# Side-chain determinants of a nanobody interface with a DUF2200 domain-containing protein

The target is a DUF2200 domain-containing protein from Lactobacillaceae.

Target sequence: MPKKDITQMYFNDIYPLYVKKVERKGHTQAEVDQIITWLTGYNQDSLRAILQNEITFEDFFNQAPKFNDQAKLITGTICGVKVENITDPLVQKIRYLDKLIDELAHNKQMAKILRH

Starting nanobody, numbered sequentially along the chain: QVQLVESGGGLVQAGGSLRLSCTASGYTDSIYRMAWYRQAPGKERELVAAIRVRGRTDYADSVKGRFTISRDNTKNTVSLQMDSLKPEDTAVYYCNAESLPGGTIELDDFWGQGTQVTVSS

The structures and outcomes below are all computed by models, and no experiment has tested them.

## CDR1 and its surroundings

Following R to L at position 33, R to Y at position 54 and L to I at position 107, this binder is predicted to bind the target more weakly. In the starting design, R33 sits near the like-charged K4 of the target, R54 lightly touches N12, D13, L51 and N53, and L107 lies against K4, I6 and M9. The model cannot place the variant dependably, so its new contacts are unknown. Losing the positive charge of R54 beside the target's acidic D13 may contribute. The starting design remains the best design so far.

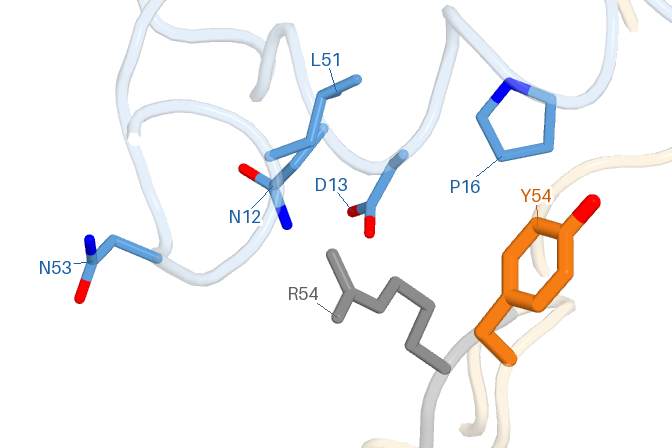
Close-up of R to Y at position 54, with the old side chain in gray, the new one in orange and the target's N12, D13, P16, L51 and N53 in blue. Only one of the repeated predictions is pictured each time, with dashes for its possible hydrogen bonds; some don't hold up in repeat predictions, and the text doesn't count them.

The model suggests that S to M at position 30 with R to W at position 33 leaves affinity for the target about where it was. S30 only grazes the target's L17, whereas M30 rests against L17 and K20. W33 replaces an arginine held near K4 and touches that lysine lightly. Both changes look favorable on paper, and the contacts do not explain why no gain is predicted. The candidate is not carried forward.

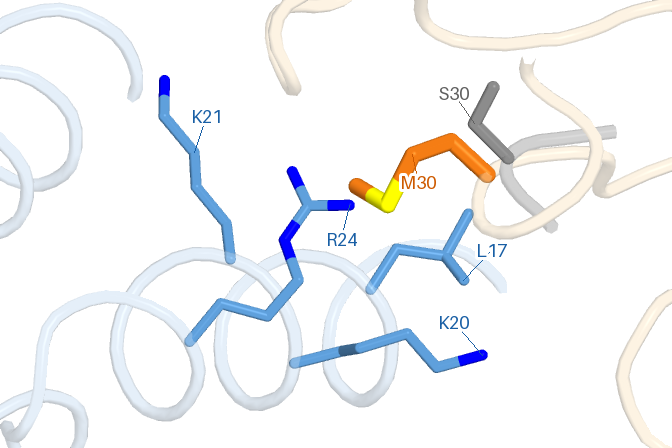
Close-up of S to M at position 30, with the target's L17, K20, K21 and R24.

Engineered into the best design so far, the Y to E mutation at position 32 and the G to Q mutation at position 102 are predicted to loosen binding to the target greatly. Y32 lies against the target's M9 and I14, while the backbone of G102 hydrogen-bonds to K21. No reliable pose emerges for the variant. A charged glutamate is probably a poor partner for the hydrophobic M9 and I14. The best design so far is unchanged.

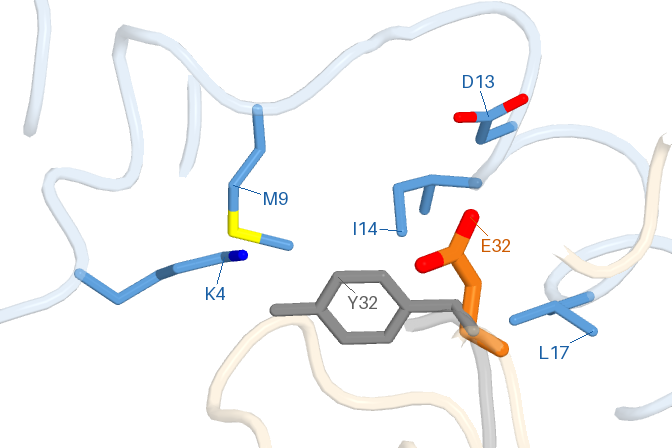
Close-up of Y to E at position 32, with the target's K4, M9, D13, I14 and L17.

## The CDR3 glycines and the CDR2 arginines

Now, when it comes to G to L at position 102 and G to T at position 103, predicted binding to the target gets worse. Both glycines hydrogen-bond to the target's K21 through their backbones, and the variant's contacts cannot be modelled with confidence. The bulk of leucine at position 102 may disturb that backbone contact, though the two mutations cannot be separated. The candidate is set aside.

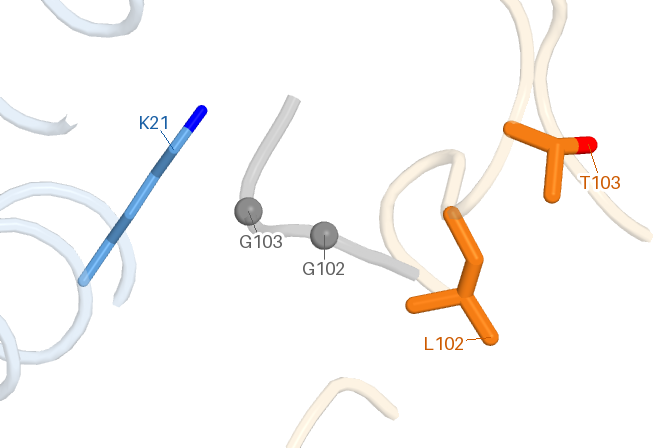
Close-up of G to L at position 102 and G to T at position 103, laid onto the earlier design's pose beside the target's K21.

What Y to W at position 32, R to S at position 56 and T to Q at position 104 do together, basically, is reduce predicted binding. Before the change, Y32 covers the target's M9 and I14, R56 forms a salt bridge with E54, and T104 rests against I78. The variant's pose is uncertain. Serine carries no charge, so it cannot replace the salt bridge to E54, a likely part of the loss. The best design so far stays in place.

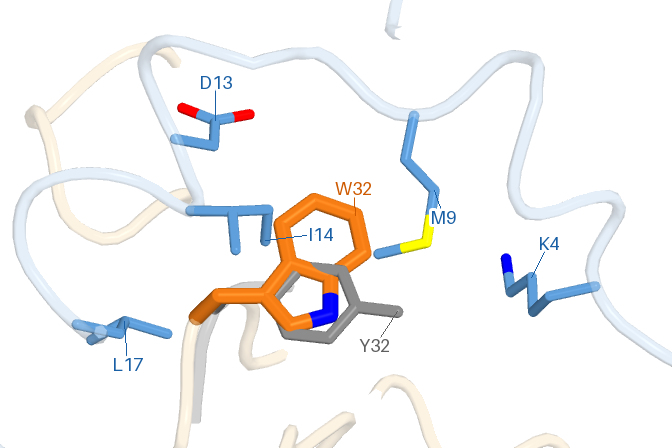
Close-up of Y to W at position 32, with the target's K4, M9, D13, I14 and L17.

Following Y to R at position 32 and G to E at position 103, this binder is predicted to bind the target much more weakly. The first mutation replaces the tyrosine against the target's M9 and I14, and the second alters a glycine whose backbone hydrogen-bonds to K21. The model gives no trustworthy placement afterwards. Arginine's charge probably suits the hydrophobic M9 and I14 badly. Nothing is carried forward.

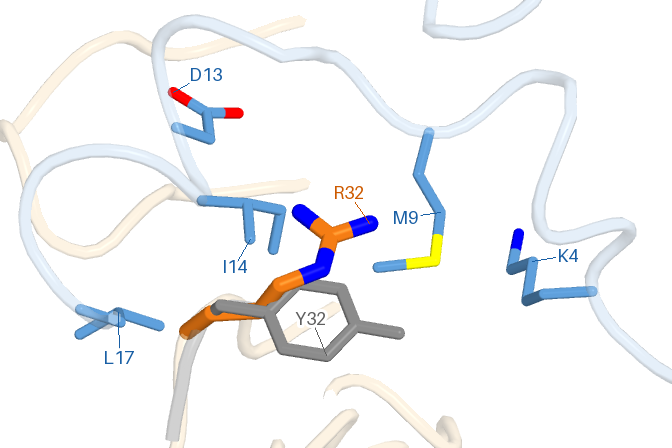
Close-up of Y to R at position 32, with the target's K4, M9, D13, I14 and L17.

The model suggests that D to E at position 29, R to N at position 52 and G to R at position 102 leave affinity for the target lower than before. D29 forms a salt bridge with the target's R24 and lies against K20. R52 contacts Y10 and forms salt bridges with D13 and E54, and G102 offers its backbone to K21. The variant's own contacts are unresolved. Neutral asparagine cannot keep the salt bridges of R52, which may explain part of the drop. The best design so far does not change.

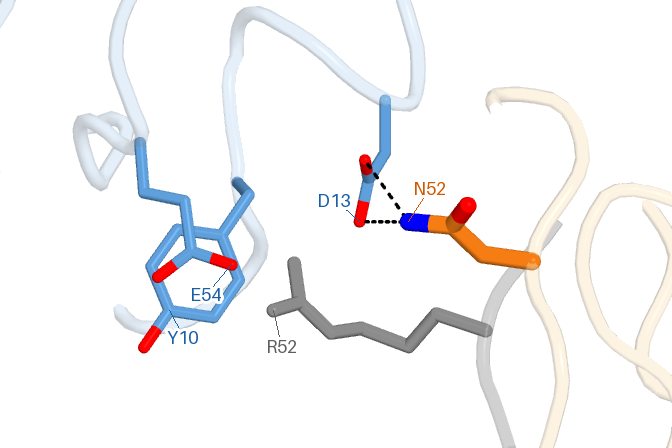
Close-up of R to N at position 52, with the target's Y10, D13 and E54.

## The CDR3 tip and I105

Engineered into the best design so far, the P to R mutation at position 101 and the G to S mutation at position 103 are predicted to tighten binding to the target greatly. Position 101 has no steady target contact before or after. At position 103, a backbone hydrogen bond to the target's K21 gives way to a hydrogen bond and close contact with D102. Elsewhere, the side chain of Y32 gains a hydrogen bond to the backbone of Y10 and contact with D13, and V53 reaches L17. E98 no longer rests against K4, and I105 loses its backbone hydrogen bond to R95. Small, polar serine plausibly suits the acidic D102, but the contribution of R101 is not isolated. This candidate becomes the best design so far.

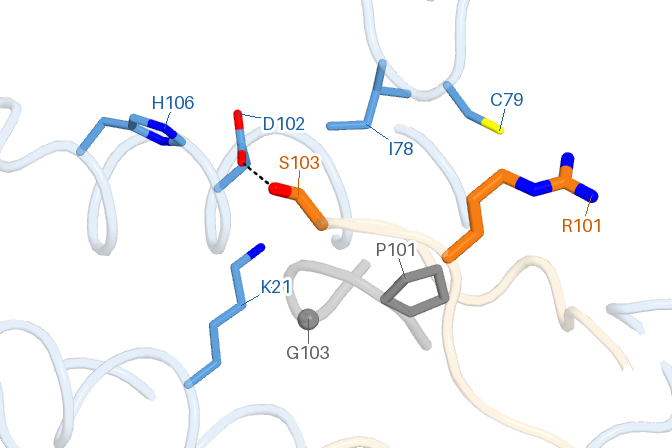
Close-up of P to R at position 101 and G to S at position 103, with the target's K21, I78, C79, D102 and H106.

Now, when it comes to R to L at position 33 and I to Y at position 105, predicted binding to the target gets much worse. I105 nestles among the target's I6, I14, Y18, F57, I94 and D98, and its backbone hydrogen-bonds to D98. R33 sits near K4. The variant cannot be positioned securely. Tyrosine is larger than isoleucine and may not fit among the same residues. The candidate is dropped.

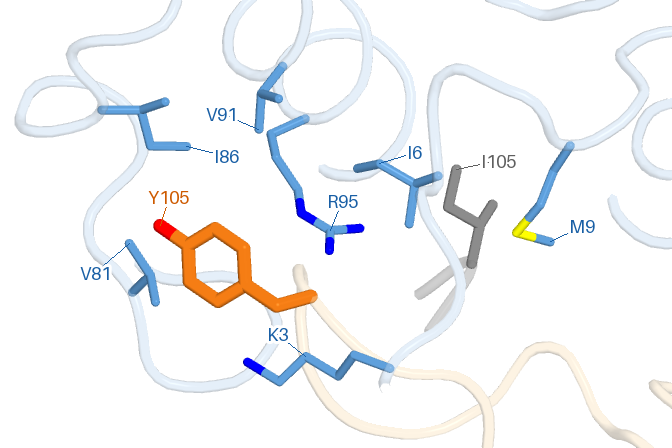
Close-up of I to Y at position 105, laid onto the earlier design's pose, with the target's K3, I6, M9, V81, I86, V91 and R95.

What R to H at position 56, T to K at position 104 and I to Y at position 105 do, basically, is reduce predicted binding by a large margin. The binder's pose shifts. R56 had a salt bridge with the target's E54, which H56 merely brushes. Position 104 moves from I78 and C79 to V81, and position 105 leaves its former hydrophobic partners for V91. R54 gains P16, but L100 loses L17 and S103 loses D102. The size of Y105 may help force the shift. The best design so far is kept.

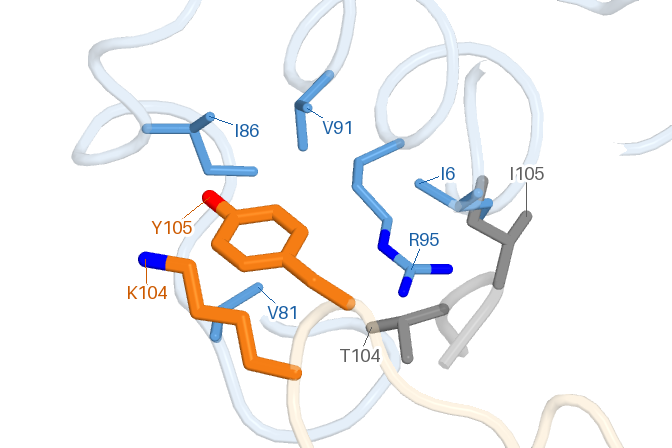
Close-up of T to K at position 104 and I to Y at position 105, the old binder laid onto the new pose, with the target's I6, V81, I86, V91 and R95.

## Y32 and the flanks of CDR3

Following Y to I at position 32 and L to V at position 107, this binder is predicted to bind the target far more weakly. Y32 touches the target's M9, D13 and I14, and its side chain hydrogen-bonds to the backbone of Y10. I32 keeps only I14, while V107 retains the K4 and M9 contacts of L107. V53 loses L17 and R54 loses its backbone hydrogen bond to D13, despite new contacts from R56 to E54, S103 to K21 and the I105 backbone to R95. Isoleucine has no hydroxyl with which to replace the tyrosine's hydrogen bond, a plausible factor. The candidate is not adopted.

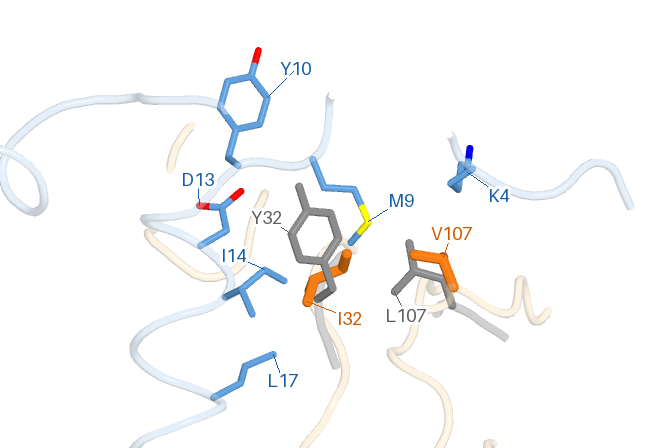
Close-up of Y to I at position 32 and L to V at position 107, with the target's K4, M9, Y10, D13, I14 and L17.

The model suggests that I to R at position 105 with D to Y at position 109 leaves affinity for the target much lower than before. I105 is surrounded by the target's I6, I14, Y18, F57, I94 and D98, whereas D109 only skims M1. The variant's arrangement remains unclear. Placing a charged arginine among mainly hydrophobic residues is probably costly. The best design so far stands.

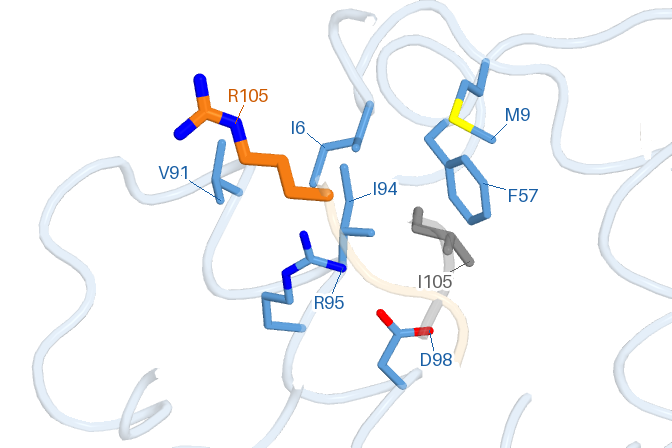
Close-up of I to R at position 105, laid onto the earlier design's pose, with the target's I6, M9, F57, V91, I94, R95 and D98.

Engineered into the best design so far, the S to V mutation at position 103 and the E to K mutation at position 106 are predicted to loosen binding to the target severely. V103 still touches the target's D102 but lacks the hydrogen bond made by S103. E106 contacts C79 and forms a salt bridge with R95, and K106 has no steady partner. Y32 also loses Y10 and D13, and V53 loses L17. Lysine's positive charge would be expected to repel R95. The earlier best is retained.

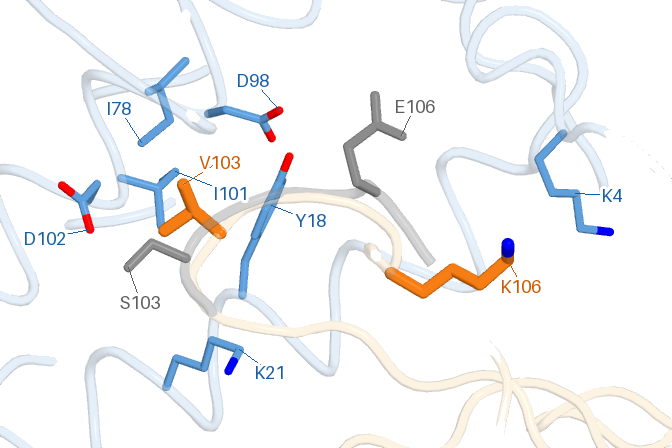
Close-up of S to V at position 103 and E to K at position 106, with the target's K4, Y18, K21, I78, D98, I101 and D102.

Now, when it comes to Y to H at position 32, V to A at position 53 and R to H at position 54, predicted binding to the target gets far worse. H32 makes only light contact with M9, D13, I14 and L17, losing the hydrogen bond to the Y10 backbone. A53 gives up D13 and L17. H54 moves to P16, abandoning contact with D13, a backbone hydrogen bond to D13 and a side-chain hydrogen bond to the L51 backbone. I105 loses I6 and E106 loses R95, while E98 regains K4 and the I105 backbone regains R95. Alanine's smaller side chain probably has too little surface to replace valine. No mutation is carried forward.

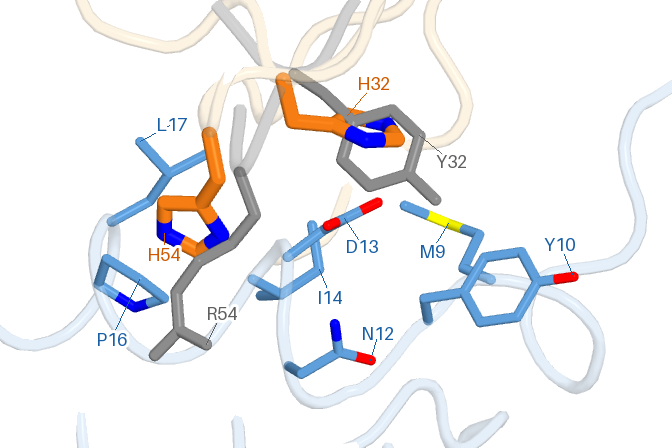
Close-up of Y to H at position 32 and R to H at position 54, with the target's M9, Y10, N12, D13, I14, P16 and L17.

## CDR2 and CDR3 in combination

What S to G at position 30, V to T at position 53 and T to V at position 104 do, basically, is boost predicted binding. G30 touches the target's L17 as lightly as S30 did. T53 keeps the D13 and L17 contacts of V53, and its side chain adds a hydrogen bond to the D13 backbone. V104 exchanges I78 and C79 for D98, while I105 loses I14. The hydroxyl of threonine may help by adding that hydrogen bond, but no single mutation can be credited. This candidate becomes the best design so far.

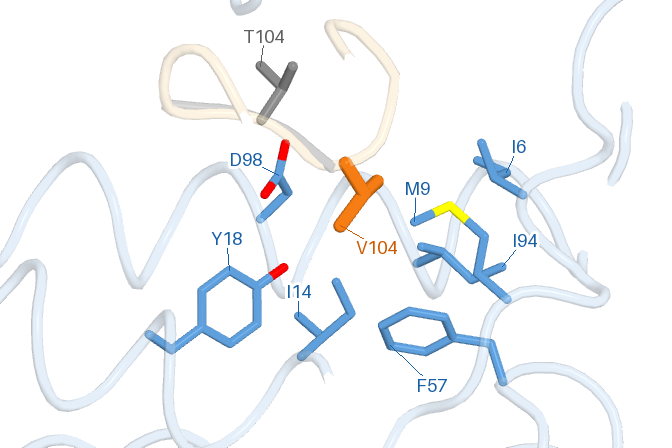
Close-up of T to V at position 104, with the target's I6, M9, I14, Y18, F57, I94 and D98.

Following E to K at position 98, S to N at position 103 and I to T at position 105, this binder is predicted to bind the target more weakly. E98 has a salt bridge with the target's K4, and K98 has no steady contact. N103 gains a hydrogen bond and close contact with D102. T105 trades I6 for M9, I14 and F57, with side-chain hydrogen bonds to Y18 and D98 and backbone ones to R95 and D98. L107 loses K4. Like charges at K98 and K4 may outweigh the new contacts. The best design so far is unchanged.

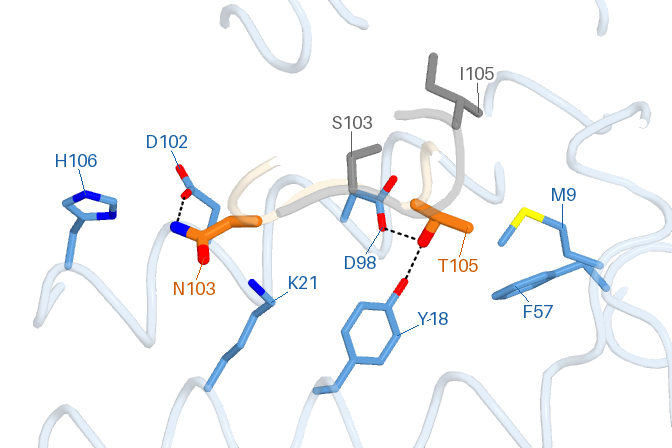
Close-up of S to N at position 103 and I to T at position 105, the old binder laid onto the new pose, with the target's M9, Y18, K21, F57, D98, D102 and H106.

The overall best is therefore the candidate with G30, T53 and V104, which also carries R101 and S103 from the earlier improvement. Its predicted gain over the starting design is large, and its interface is modelled with confidence.

Final sequence: QVQLVESGGGLVQAGGSLRLSCTASGYTDGIYRMAWYRQAPGKERELVAAIRTRGRTDYADSVKGRFTISRDNTKNTVSLQMDSLKPEDTAVYYCNAESLRGSVIELDDFWGQGTQVTVSS

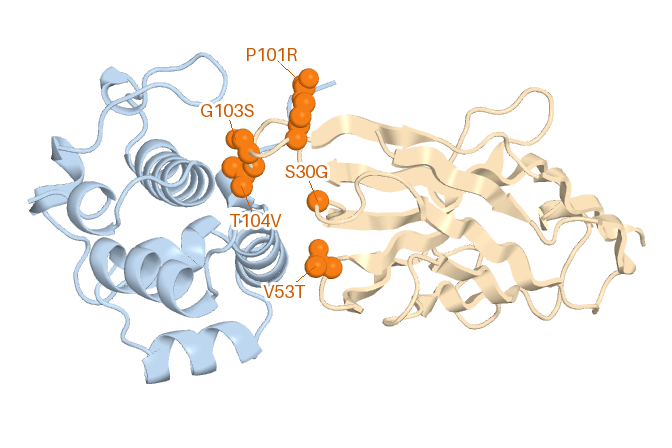
The whole final complex, with the target in pale blue, the binder in pale orange and the side chains that differ from the start as orange spheres.

## What this target wants from a binder

The predictions favor tyrosine at position 32, where an aromatic ring meets the target's M9 and I14 and a hydroxyl reaches the Y10 backbone. E, W, R, I and H there all accompany predicted losses, though always alongside other mutations.

In CDR2, they favor positive charge facing the target's acidic D13 and E54: R52 and R56 form salt bridges, and R54 contacts D13. Between them, T53 combines packing with a hydrogen bond.

In CDR3, position 105 favors isoleucine; the larger Y, the charged R and the smaller, polar T all appear in weaker candidates. L100 and L107 add hydrophobic contact. E98 suits the target's K4, and E106 lies against C79, so lysine at either position is best avoided. G102 is best left alone, and small, polar serine is the favored choice at position 103.

Positions 30 and 33 look more tolerant, at least in some combinations. Because every candidate combines mutations, these remain leanings for each position, not isolated effects.